# Side-chain replacements in a minibinder against a Parcubacteria HD/PDEase domain protein

The site on this HD/PDEase domain-containing protein from the Parcubacteria group poses a problem of fit between unlike surfaces. Its helices present leucine, isoleucine and phenylalanine side chains close to charged arginines, so a binder must cover nonpolar surface while accommodating polar neighbours. The starting binder is a 72-residue protein of three helices.

Target sequence: MASENLAGILVCKRGHRSQRRDGGERYFEHCRRVTLILLETDSPNAPQIISALLHDCVEDCFIPRDIIRDLFGDGVASAVEVLSKKTPCYDKSNGSIAEKKKKSTDEYFGALRASPEWVRTVKLADRLDNLRTMHVWSKERKQKYVVETLQYIIPIADETHAALAILLKNECEKNSNLLSQKKT

Starting binder sequence: SPLTKFLDKIYRYMKKNGDKESAEKYQELGEEYYEEQVEKFEDTPESIADVLVAFVSFWILDVLGEYFLRKR

This is the structural model for those sequences.
């Protein structure tokens, strides 16, 4: 089950070489762009790059932490857990992941704020790419995302990475009209 | 881990020696290997590991190739 979900996610989200998702980009282009942002704004090492590439696809998969740790090390395994919006619930009978529960907003951003600077920087780059590419989202989703960015991400960015903080603020400013769209 | 050290070597190699022909060759090989591992995927720990390694290898080669060849 968890293994079939991994293969299905990686195959479906990657697609064939010629396939594109809605909007014309390859699957996993988000993770690729996040990694490019890190290369342009930081001097990432392999653990940071691997964590950026894995965080999105592992979030939807049922991959045990021990597999990630054994392959990529404790740092990557911990980073992927912090970056995931879901917490795994393990089946005590076989050690596999039975389900994943969504973290509360405070739980998620609290763990992120407490994480190492390099982990926080991956999330800042992730947020920046989403802000740049959210055109296909509903108006309500975009509005909530900008509000969440201003409330939770910007304070973390200001303490973590000056260049990314500026870029994030600029993207929020470009979308400030979303905050006042309601007519009356 | 040995895999992380191997990926560090690829990163340093491309940073030092990156040219368009070599980067495209490694990207094609990485993509071919990834497709092979996905095609023969089985529900076993070994197969999960093979797919994860192939996934990481392919996308590292893709992203580093683009970065060092387009941004240099």
């Amino acid at each position: 089950m968890a293994s079939e979900n991994l293969a299905g996610i990686l195959v479906c989200k990657r697609g064939h070489r010629s396939q594109r998702r809605d909007g014309g980009e390859r699957y996993f282009e988000h993770c690729r762009r996040v990694t490019l942002i890190l290369l342009e704004t930081d001097s990432p090492n392999a653990p940071q790059i691997i964590s950026a590439l894995l965080h999105d696809c592992v979030e939807d998969c049922f991959i045990p932490r021990d597999i990630i740790r054994d392959l990529f090390g404790d740092g990557v395994a911990s980073a992927v857990e912090v970056l995931s919006k879901k917490t795994p619930c393990y089946d005590k009978s076989n050690g596999s992941i039975a389900e994943k529960k969504k973290k509360s907003t405070d739980e998620y951003f609290g763990a992120l704020r407490a994480s190492p600077e390099w982990v926080r920087t991956v999330k800042l780059a992730d947020r920046l790419d989403n802000l740049r590419t959210m055109h296909v989202w509903s108006k309500e989703r975009k509005q909530k995302y900008v509000v969440e960015t201003l409330q939770y991400i910007i304070p973390i960015a200001d303490e973590t990475h000056a260049a990314l903080a500026i870029l994030l603020k600029n993207e929020c400013e470009k979308n400030s009209n979303l905050l006042s769209q309601k007519k009356t | 881990s040995p895999l992380t050290k191997f990926l560090d070597k690829i990163y340093r190699y491309m940073k030092k020696n990156g040219d368009k022909e070599s980067a495209e060759k490694y990207q094609e090989l990485g993509e071919e290997y990834y497709e092979e591992q996905v095609e023969k995927f089985e529900d076993t720990p070994e197969s999960i590991a093979d797919v994860l390694v192939a996934f990481v290898s392919f996308w590292i080669l893709d992203v580093l190739g683009e970065y060092f060849l387009r941004k240099r």

All structures and effects on binding described here are predicted by computation, and none is measured experimentally. Each mutant is made from, and compared with, the template, meaning the best design up to that point.

## 1. Glu66→Tyr and Tyr67→Phe

Together, Glu66→Tyr and Tyr67→Phe are predicted to destabilize the complex. In the template, near the end of helix 3, Glu66 forms a salt bridge with target Arg32 and rests against target Leu36, while Tyr67 hydrogen-bonds to the backbone of target Leu39. The replacements remove both the carboxylate and the hydroxyl involved. Either loss could matter, but the mutant cannot be placed reliably on the target, and the starting design remains the template.

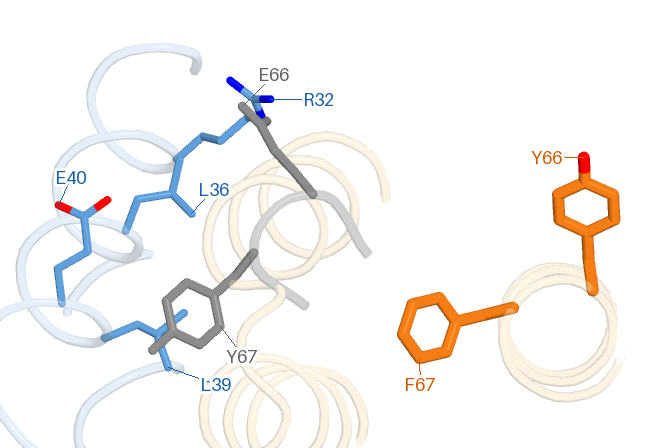
Glu66→Tyr and Tyr67→Phe are laid onto the template's pose, with old side chains gray, new ones orange, and target Arg32, Leu36, Leu39 and Glu40 blue. Here and below, any dashes link polar atoms that lie close in one sampled model; the discussion ignores those that don't recur across predictions.

## 2. Phe41→Glu and Trp59→Phe

The mutant carrying Phe41→Glu and Trp59→Phe is less likely to bind, by the model. Binder Phe41, in helix 2, lies against target Ser3 and Ala7, and binder Trp59, in helix 3, meets target Arg26, Phe28, Arg32 and Leu53. One replacement puts a charge in place of a nonpolar contact, and the other shrinks an aromatic group. Their effects cannot be separated here, and the new contacts are uncertain.

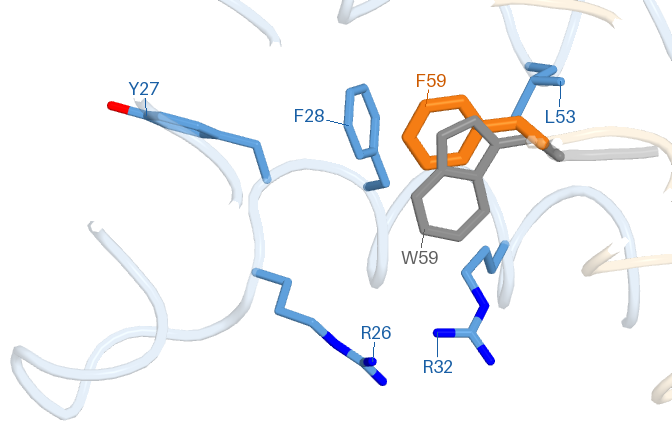
Trp59→Phe is shown with target Arg26, Tyr27, Phe28, Arg32 and Leu53.

## 3. Val56→Ile

Val56→Ile alone is predicted to destabilize the complex. The template's valine projects from helix 3 into a hydrophobic cluster of target Ile50, Leu54 and Phe72. Isoleucine keeps the nonpolar, β-branched character and adds just one carbon. This suggests a snug space with little room to spare, although there is no dependable bound structure to confirm crowding.

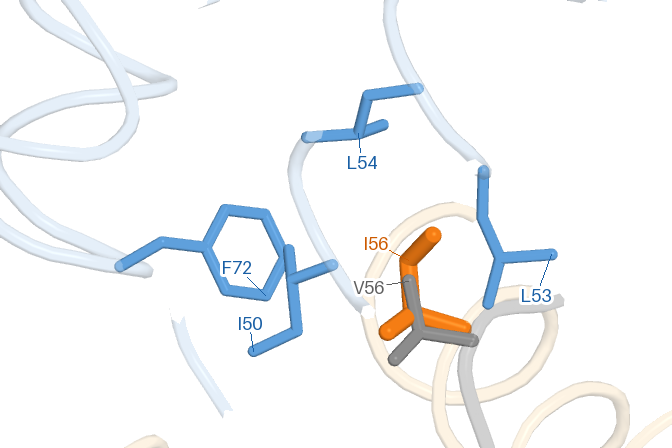
Val56→Ile is shown among target Ile50, Leu53, Leu54 and Phe72.

## 4. Glu35→Val and Tyr67→Ile

With Glu35→Val and Tyr67→Ile, the model finds binding less likely. Glu35 in binder helix 2 pairs with target Arg14, and binder Tyr67 both touches target Leu39 and hydrogen-bonds to its backbone. The mutant's placement is unresolved, but neither aliphatic replacement can make these polar interactions. Both are also β-branched, which may carry a cost within a helix.

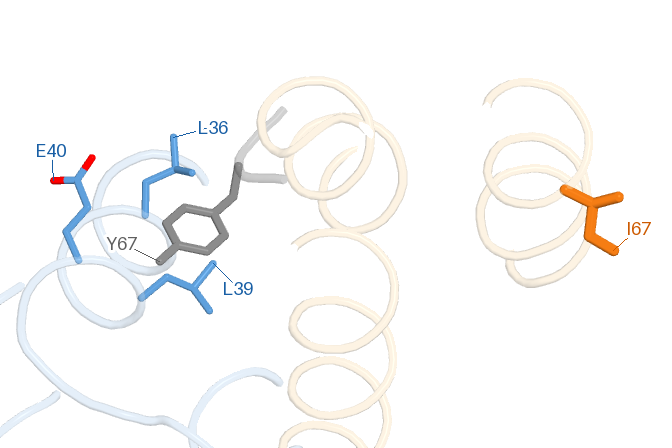
Tyr67→Ile is overlaid on the template's pose beside target Leu36, Leu39 and Glu40.

## 5. Tyr11→Leu and Phe41→Tyr

Together, Tyr11→Leu and Phe41→Tyr are predicted to stabilize the complex. In binder helix 1, Tyr11 contacts target Leu39 and Ile49, whereas the smaller leucine keeps Ile49 and meets target Asn45. At binder position 41, the ring shifts from target Ser3 and Ala7 to target Ile9. Leucine may fit better beside the target loop, and a hydroxyl may suit a ring at the interface margin, but neither replacement can be credited alone. This mutant becomes the template.

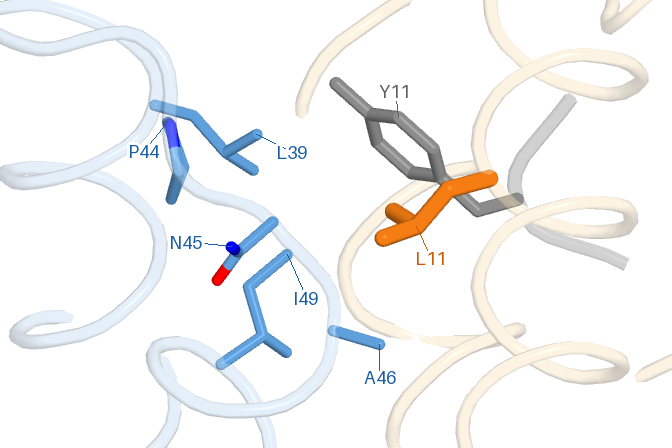
Tyr11→Leu is shown with target Leu39, Pro44, Asn45, Ala46 and Ile49.

## 6. Tyr41→Lys and Phe55→Tyr

By the model, Tyr41→Lys with Phe55→Tyr makes the design less likely to bind. Binder Tyr41 rests on target Ile9, and Phe55 in binder helix 3 sits among target Phe28, Leu54 and Cys57. No trustworthy arrangement emerges for the mutant. The added hydroxyl at 55 might be buried without a partner, or the flexible, charged lysine might substitute poorly for a ring at 41.

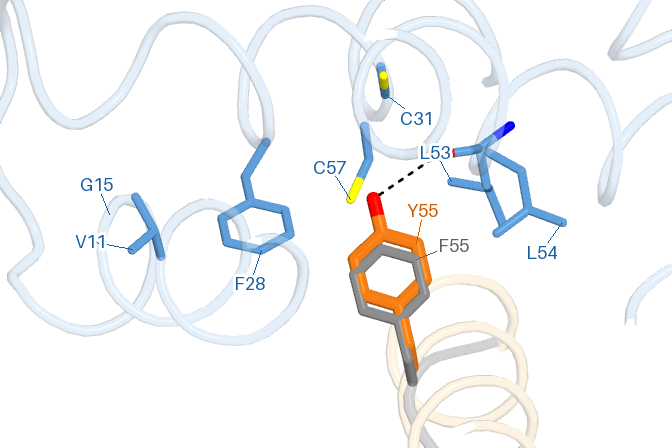
Phe55→Tyr is shown with target residues including Phe28, Cys31, Leu53, Leu54 and Cys57.

## 7. Leu11→Pro and Tyr41→Ala

A less stable complex is predicted for Leu11→Pro combined with Tyr41→Ala. In the template, Leu11 contacts target Asn45 and Ile49, and Tyr41 contacts target Ile9; the mutant's contacts cannot be assigned. Proline lacks the amide hydrogen needed for helical hydrogen bonding and may distort helix 1, while alanine removes most of the packing surface at 41.

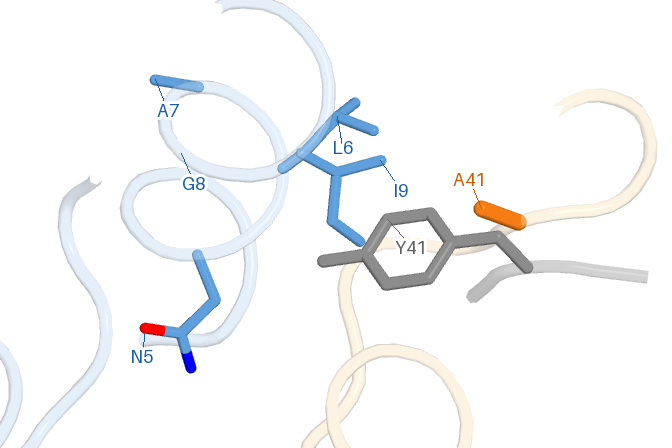
Tyr41→Ala is shown beside the target segment from Asn5 to Ile9.

## 8. Tyr34→His

The single replacement Tyr34→His lowers the modelled likelihood of binding. In this template, Tyr34 of helix 2 only grazes target Val11, Cys12, Lys13 and His16, and the mutant has no well-defined bound position. Such light contacts do not explain the result.

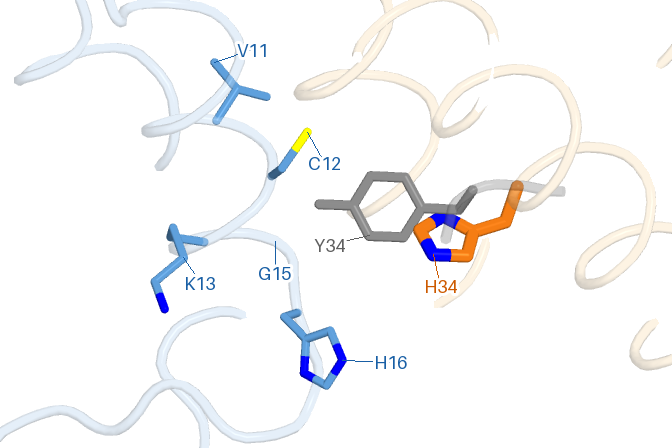
Tyr34→His is laid onto the template's pose near target Val11, Cys12, Lys13 and His16.

## 9. Glu35→Pro and Val53→Phe

Glu35→Pro and Val53→Phe are predicted to destabilize the complex greatly. Binder Glu35 by now merely brushes target His16, while Val53 in helix 3 leans on target Leu71. Since little direct contact is at stake at 35, disruption of helix 2 by proline is a plausible cause. The larger ring at 53 is not tested separately, and its placement is uncertain.

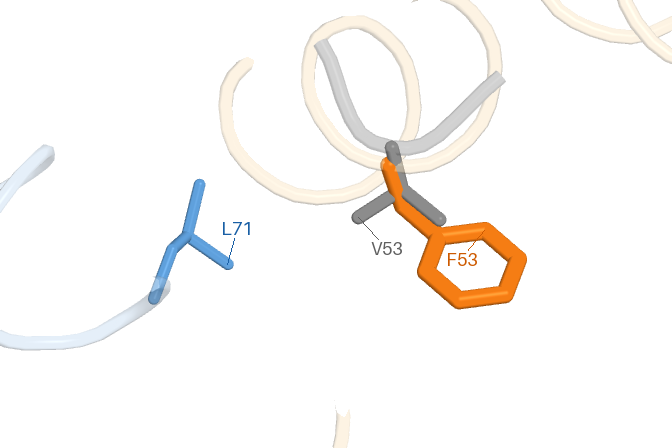
Val53→Phe is shown next to target Leu71.

## 10. Ala49→Ile and Leu52→Phe

The pair Ala49→Ile and Leu52→Phe leaves the design far less likely to bind, by the model. Both template residues lie against target Leu71, about one turn apart on helix 3. The replacements preserve hydrophobicity but add considerable bulk, which may hold the helix away from the target. The model gives no reliable geometry with which to check this.

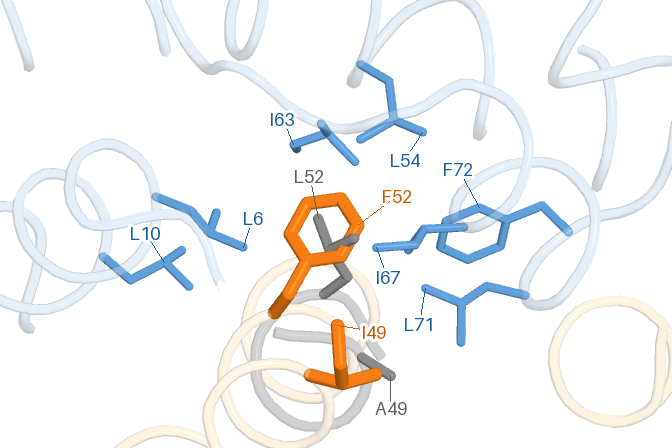
Leu52→Phe and Ala49→Ile are shown with target residues including Leu6, Leu10, Ile67, Leu71 and Phe72.

## 11. Leu3→Met and Asp43→Thr

Leu3→Met with Asp43→Thr leaves the predicted stability essentially unchanged. Methionine in binder helix 1 contacts target Phe72, as leucine does. Asp43 in binder helix 2 skims target Ser3, Glu4 and Leu6, and threonine makes no lasting contact. Elsewhere, binder Asp62 gains a salt bridge with target Arg26, without a net benefit to the mutant. A conservative exchange and the loss of a marginal contact appear to be tolerated, but neither replacement is carried forward.

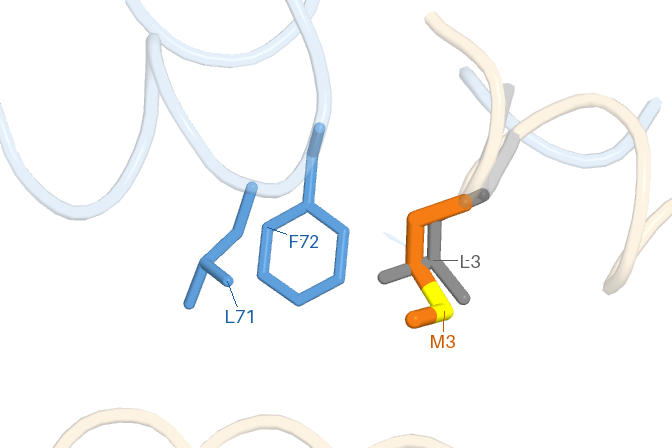
Leu3→Met is shown beside target Leu71 and Phe72.

## 12. Leu3→Phe and Val38→Pro

Binding becomes less likely in the model after Leu3→Phe and Val38→Pro. Binder Phe3 retains the contact with target Phe72. Binder Val38 has no persistent partner in this template, and proline only just reaches target Leu10. Because the contacts change so little, the penalty may arise within the binder, for example from proline straining helix 2, though a cost from the phenylalanine is not excluded.

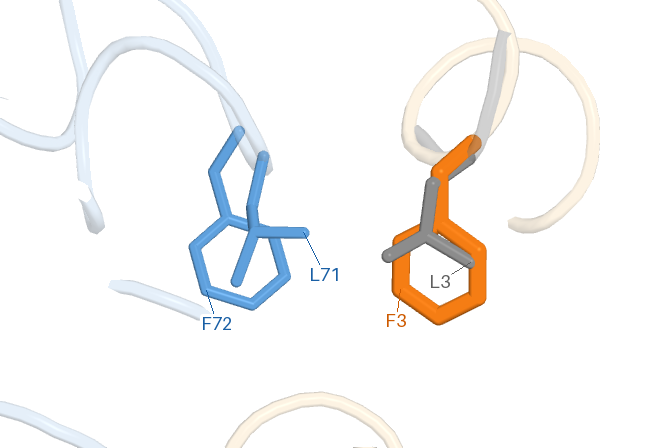
Leu3→Phe is shown beside target Leu71 and Phe72.

## 13. Val56→Gly and Leu64→Ile

Strong destabilization is predicted for Val56→Gly together with Leu64→Ile. On the template's helix 3, Val56 meets target Ile50, Leu54 and Phe72, and Leu64 meets target Leu39. The mutant cannot be positioned with confidence, but glycine would be expected to leave a cavity and loosen the helix. Taken with mutant 3, this suggests that position 56 favors a side chain of valine's size, although the replacement at 64 may contribute.

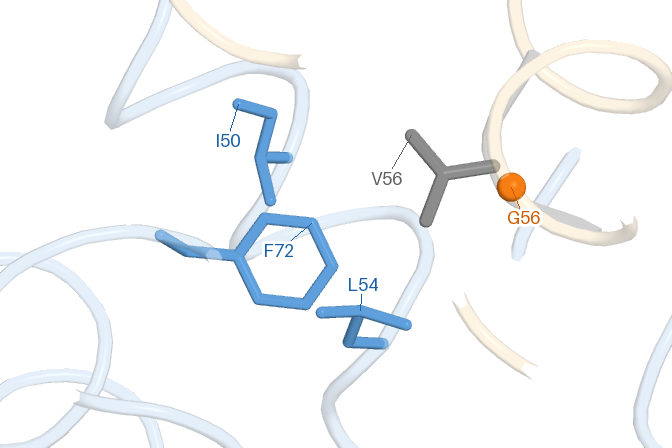
Val56→Gly is shown among target Ile50, Leu54 and Phe72.

## 14. Trp59→Phe

Trp59→Phe alone is predicted to stabilize the complex greatly. The template's tryptophan contacts target Phe28, Arg32 and Leu53. Phenylalanine keeps these and also reaches target Cys31, Thr35 and Ile49, suggesting that the smaller, wholly nonpolar ring seats more deeply between the target helices.

Other contacts shift as well. Binder Thr4, Lys15 and Phe55 gain contacts with target Phe72, Leu39 and Leu53, respectively. Binder Phe55 and Val56 lose target Leu54, and binder Ile60 loses target Ile49. The same replacement is present in mutant 2, whose poorer outcome therefore probably reflects Phe41→Glu or the earlier template. The Phe59 mutant becomes the template.

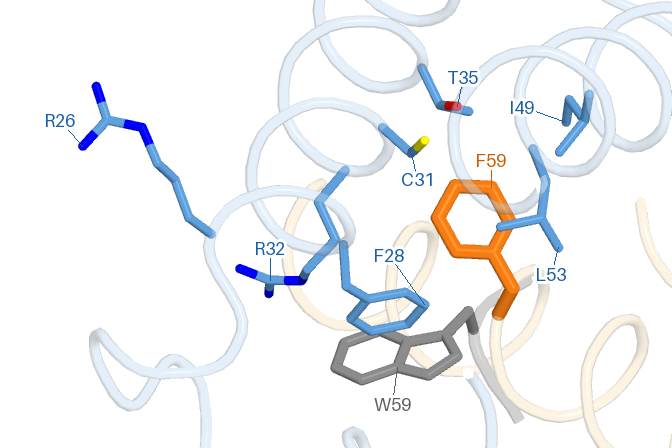
Trp59→Phe is shown with target Arg26, Phe28, Cys31, Arg32, Thr35, Ile49 and Leu53.

## 15. Lys15→Val and Glu39→Arg

The mutant carrying Lys15→Val and Glu39→Arg is more likely to bind, by the model. Lys15 in binder helix 1 lies against target Leu39, which valine only grazes. Glu39 in binder helix 2 brushes target Arg14, whereas arginine finds no consistent partner. Binder Leu11 gains target Ala46, and binder Tyr34 loses its packing against target Leu10. These contacts do not readily account for the improvement. Both replacements pass into the template.

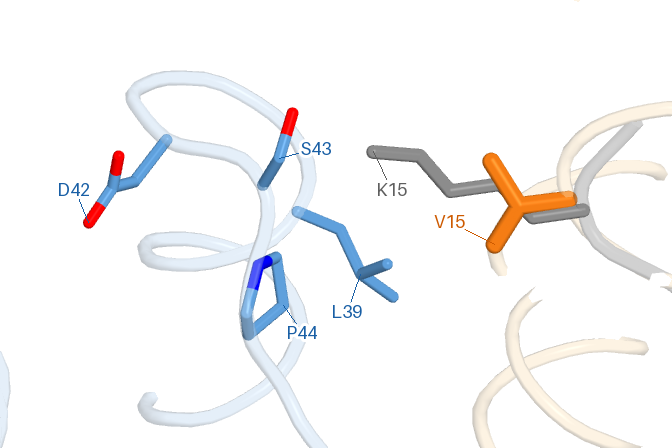
Lys15→Val is shown near target Leu39, Asp42, Ser43 and Pro44.

## 16. Val53→Tyr and Gly65→Arg

A more stable complex is predicted for Val53→Tyr combined with Gly65→Arg, both in helix 3. Binder position 53 exchanges its contact with target Leu71 for one with target Phe72, bringing two aromatic rings together. Meanwhile, binder Leu3 loses target Phe72, and binder Tyr34 loses target Arg14. Neither residue at 65 engages the target steadily, but arginine favors a helix more than glycine does, so either replacement could supply the gain. The tolerance of a ring at 53 also points toward proline as the problem in mutant 9. Both replacements are kept.

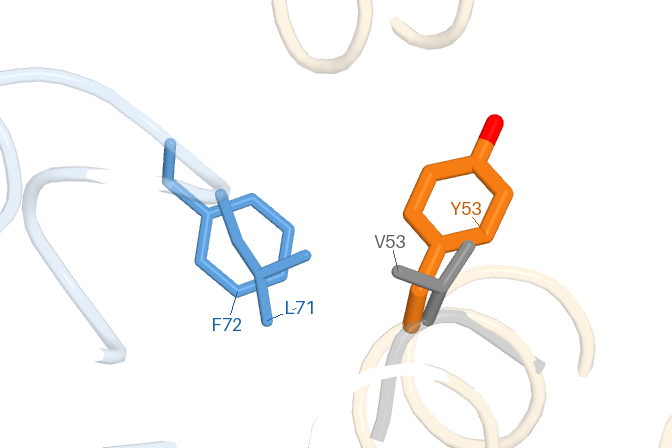
Val53→Tyr is shown beside target Leu71 and Phe72.

## The final design and the preferences of the site

Mutant 16 is the best design overall and, by the model, is far more likely to bind than the starting design. It carries Tyr11→Leu, Lys15→Val, Glu39→Arg, Phe41→Tyr, Val53→Tyr, Trp59→Phe and Gly65→Arg, and its interface is predicted with confidence.

Final binder sequence: SPLTKFLDKILRYMVKNGDKESAEKYQELGEEYYEEQVRKYEDTPESIADVLYAFVSFFILDVLREYFLRKR

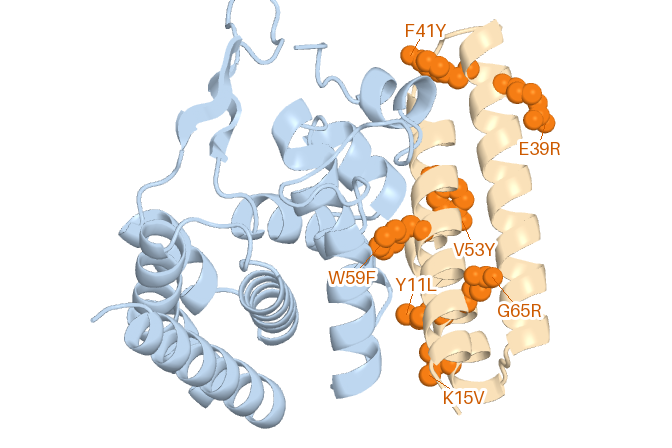
The whole final complex is shown with the target pale blue, the binder pale orange, and side chains that differ from the start as orange spheres.

The predictions favor a hydrophobic face on binder helix 3 with closely fitted side chains. The clearest preference is for phenylalanine over tryptophan at 59, against target Cys31, Arg32, Ile49 and Leu53. Valine suits position 56, against target Ile50 and Phe72. Binder Phe55 covers target Leu10, Phe28 and Leu53, while binder Ala49, Leu52 and Tyr53 gather around target Leu71 and Phe72. Farther along, binder Asp62 supplies a negative charge for target Arg32, and binder Val63 and Tyr67 lie against target Leu36.

The other helices support this face. Binder Ser1, Thr4, Asp8 and Tyr34 hydrogen-bond to the target backbone, and tyrosine is preferred to histidine at 34. Binder Leu11, beside target Asn45 and Ile49, and Tyr41, beside target Ala7 and Val11, are favored as a pair.

The predictions disfavor enlarging Val56 to isoleucine. On the less direct evidence of paired replacements, they also disfavor proline within the binder's helices, glycine at 56, added bulk at both 49 and 52, a hydroxyl on the ring at 55, loss of the ring at 41, and loss of tyrosine at 67.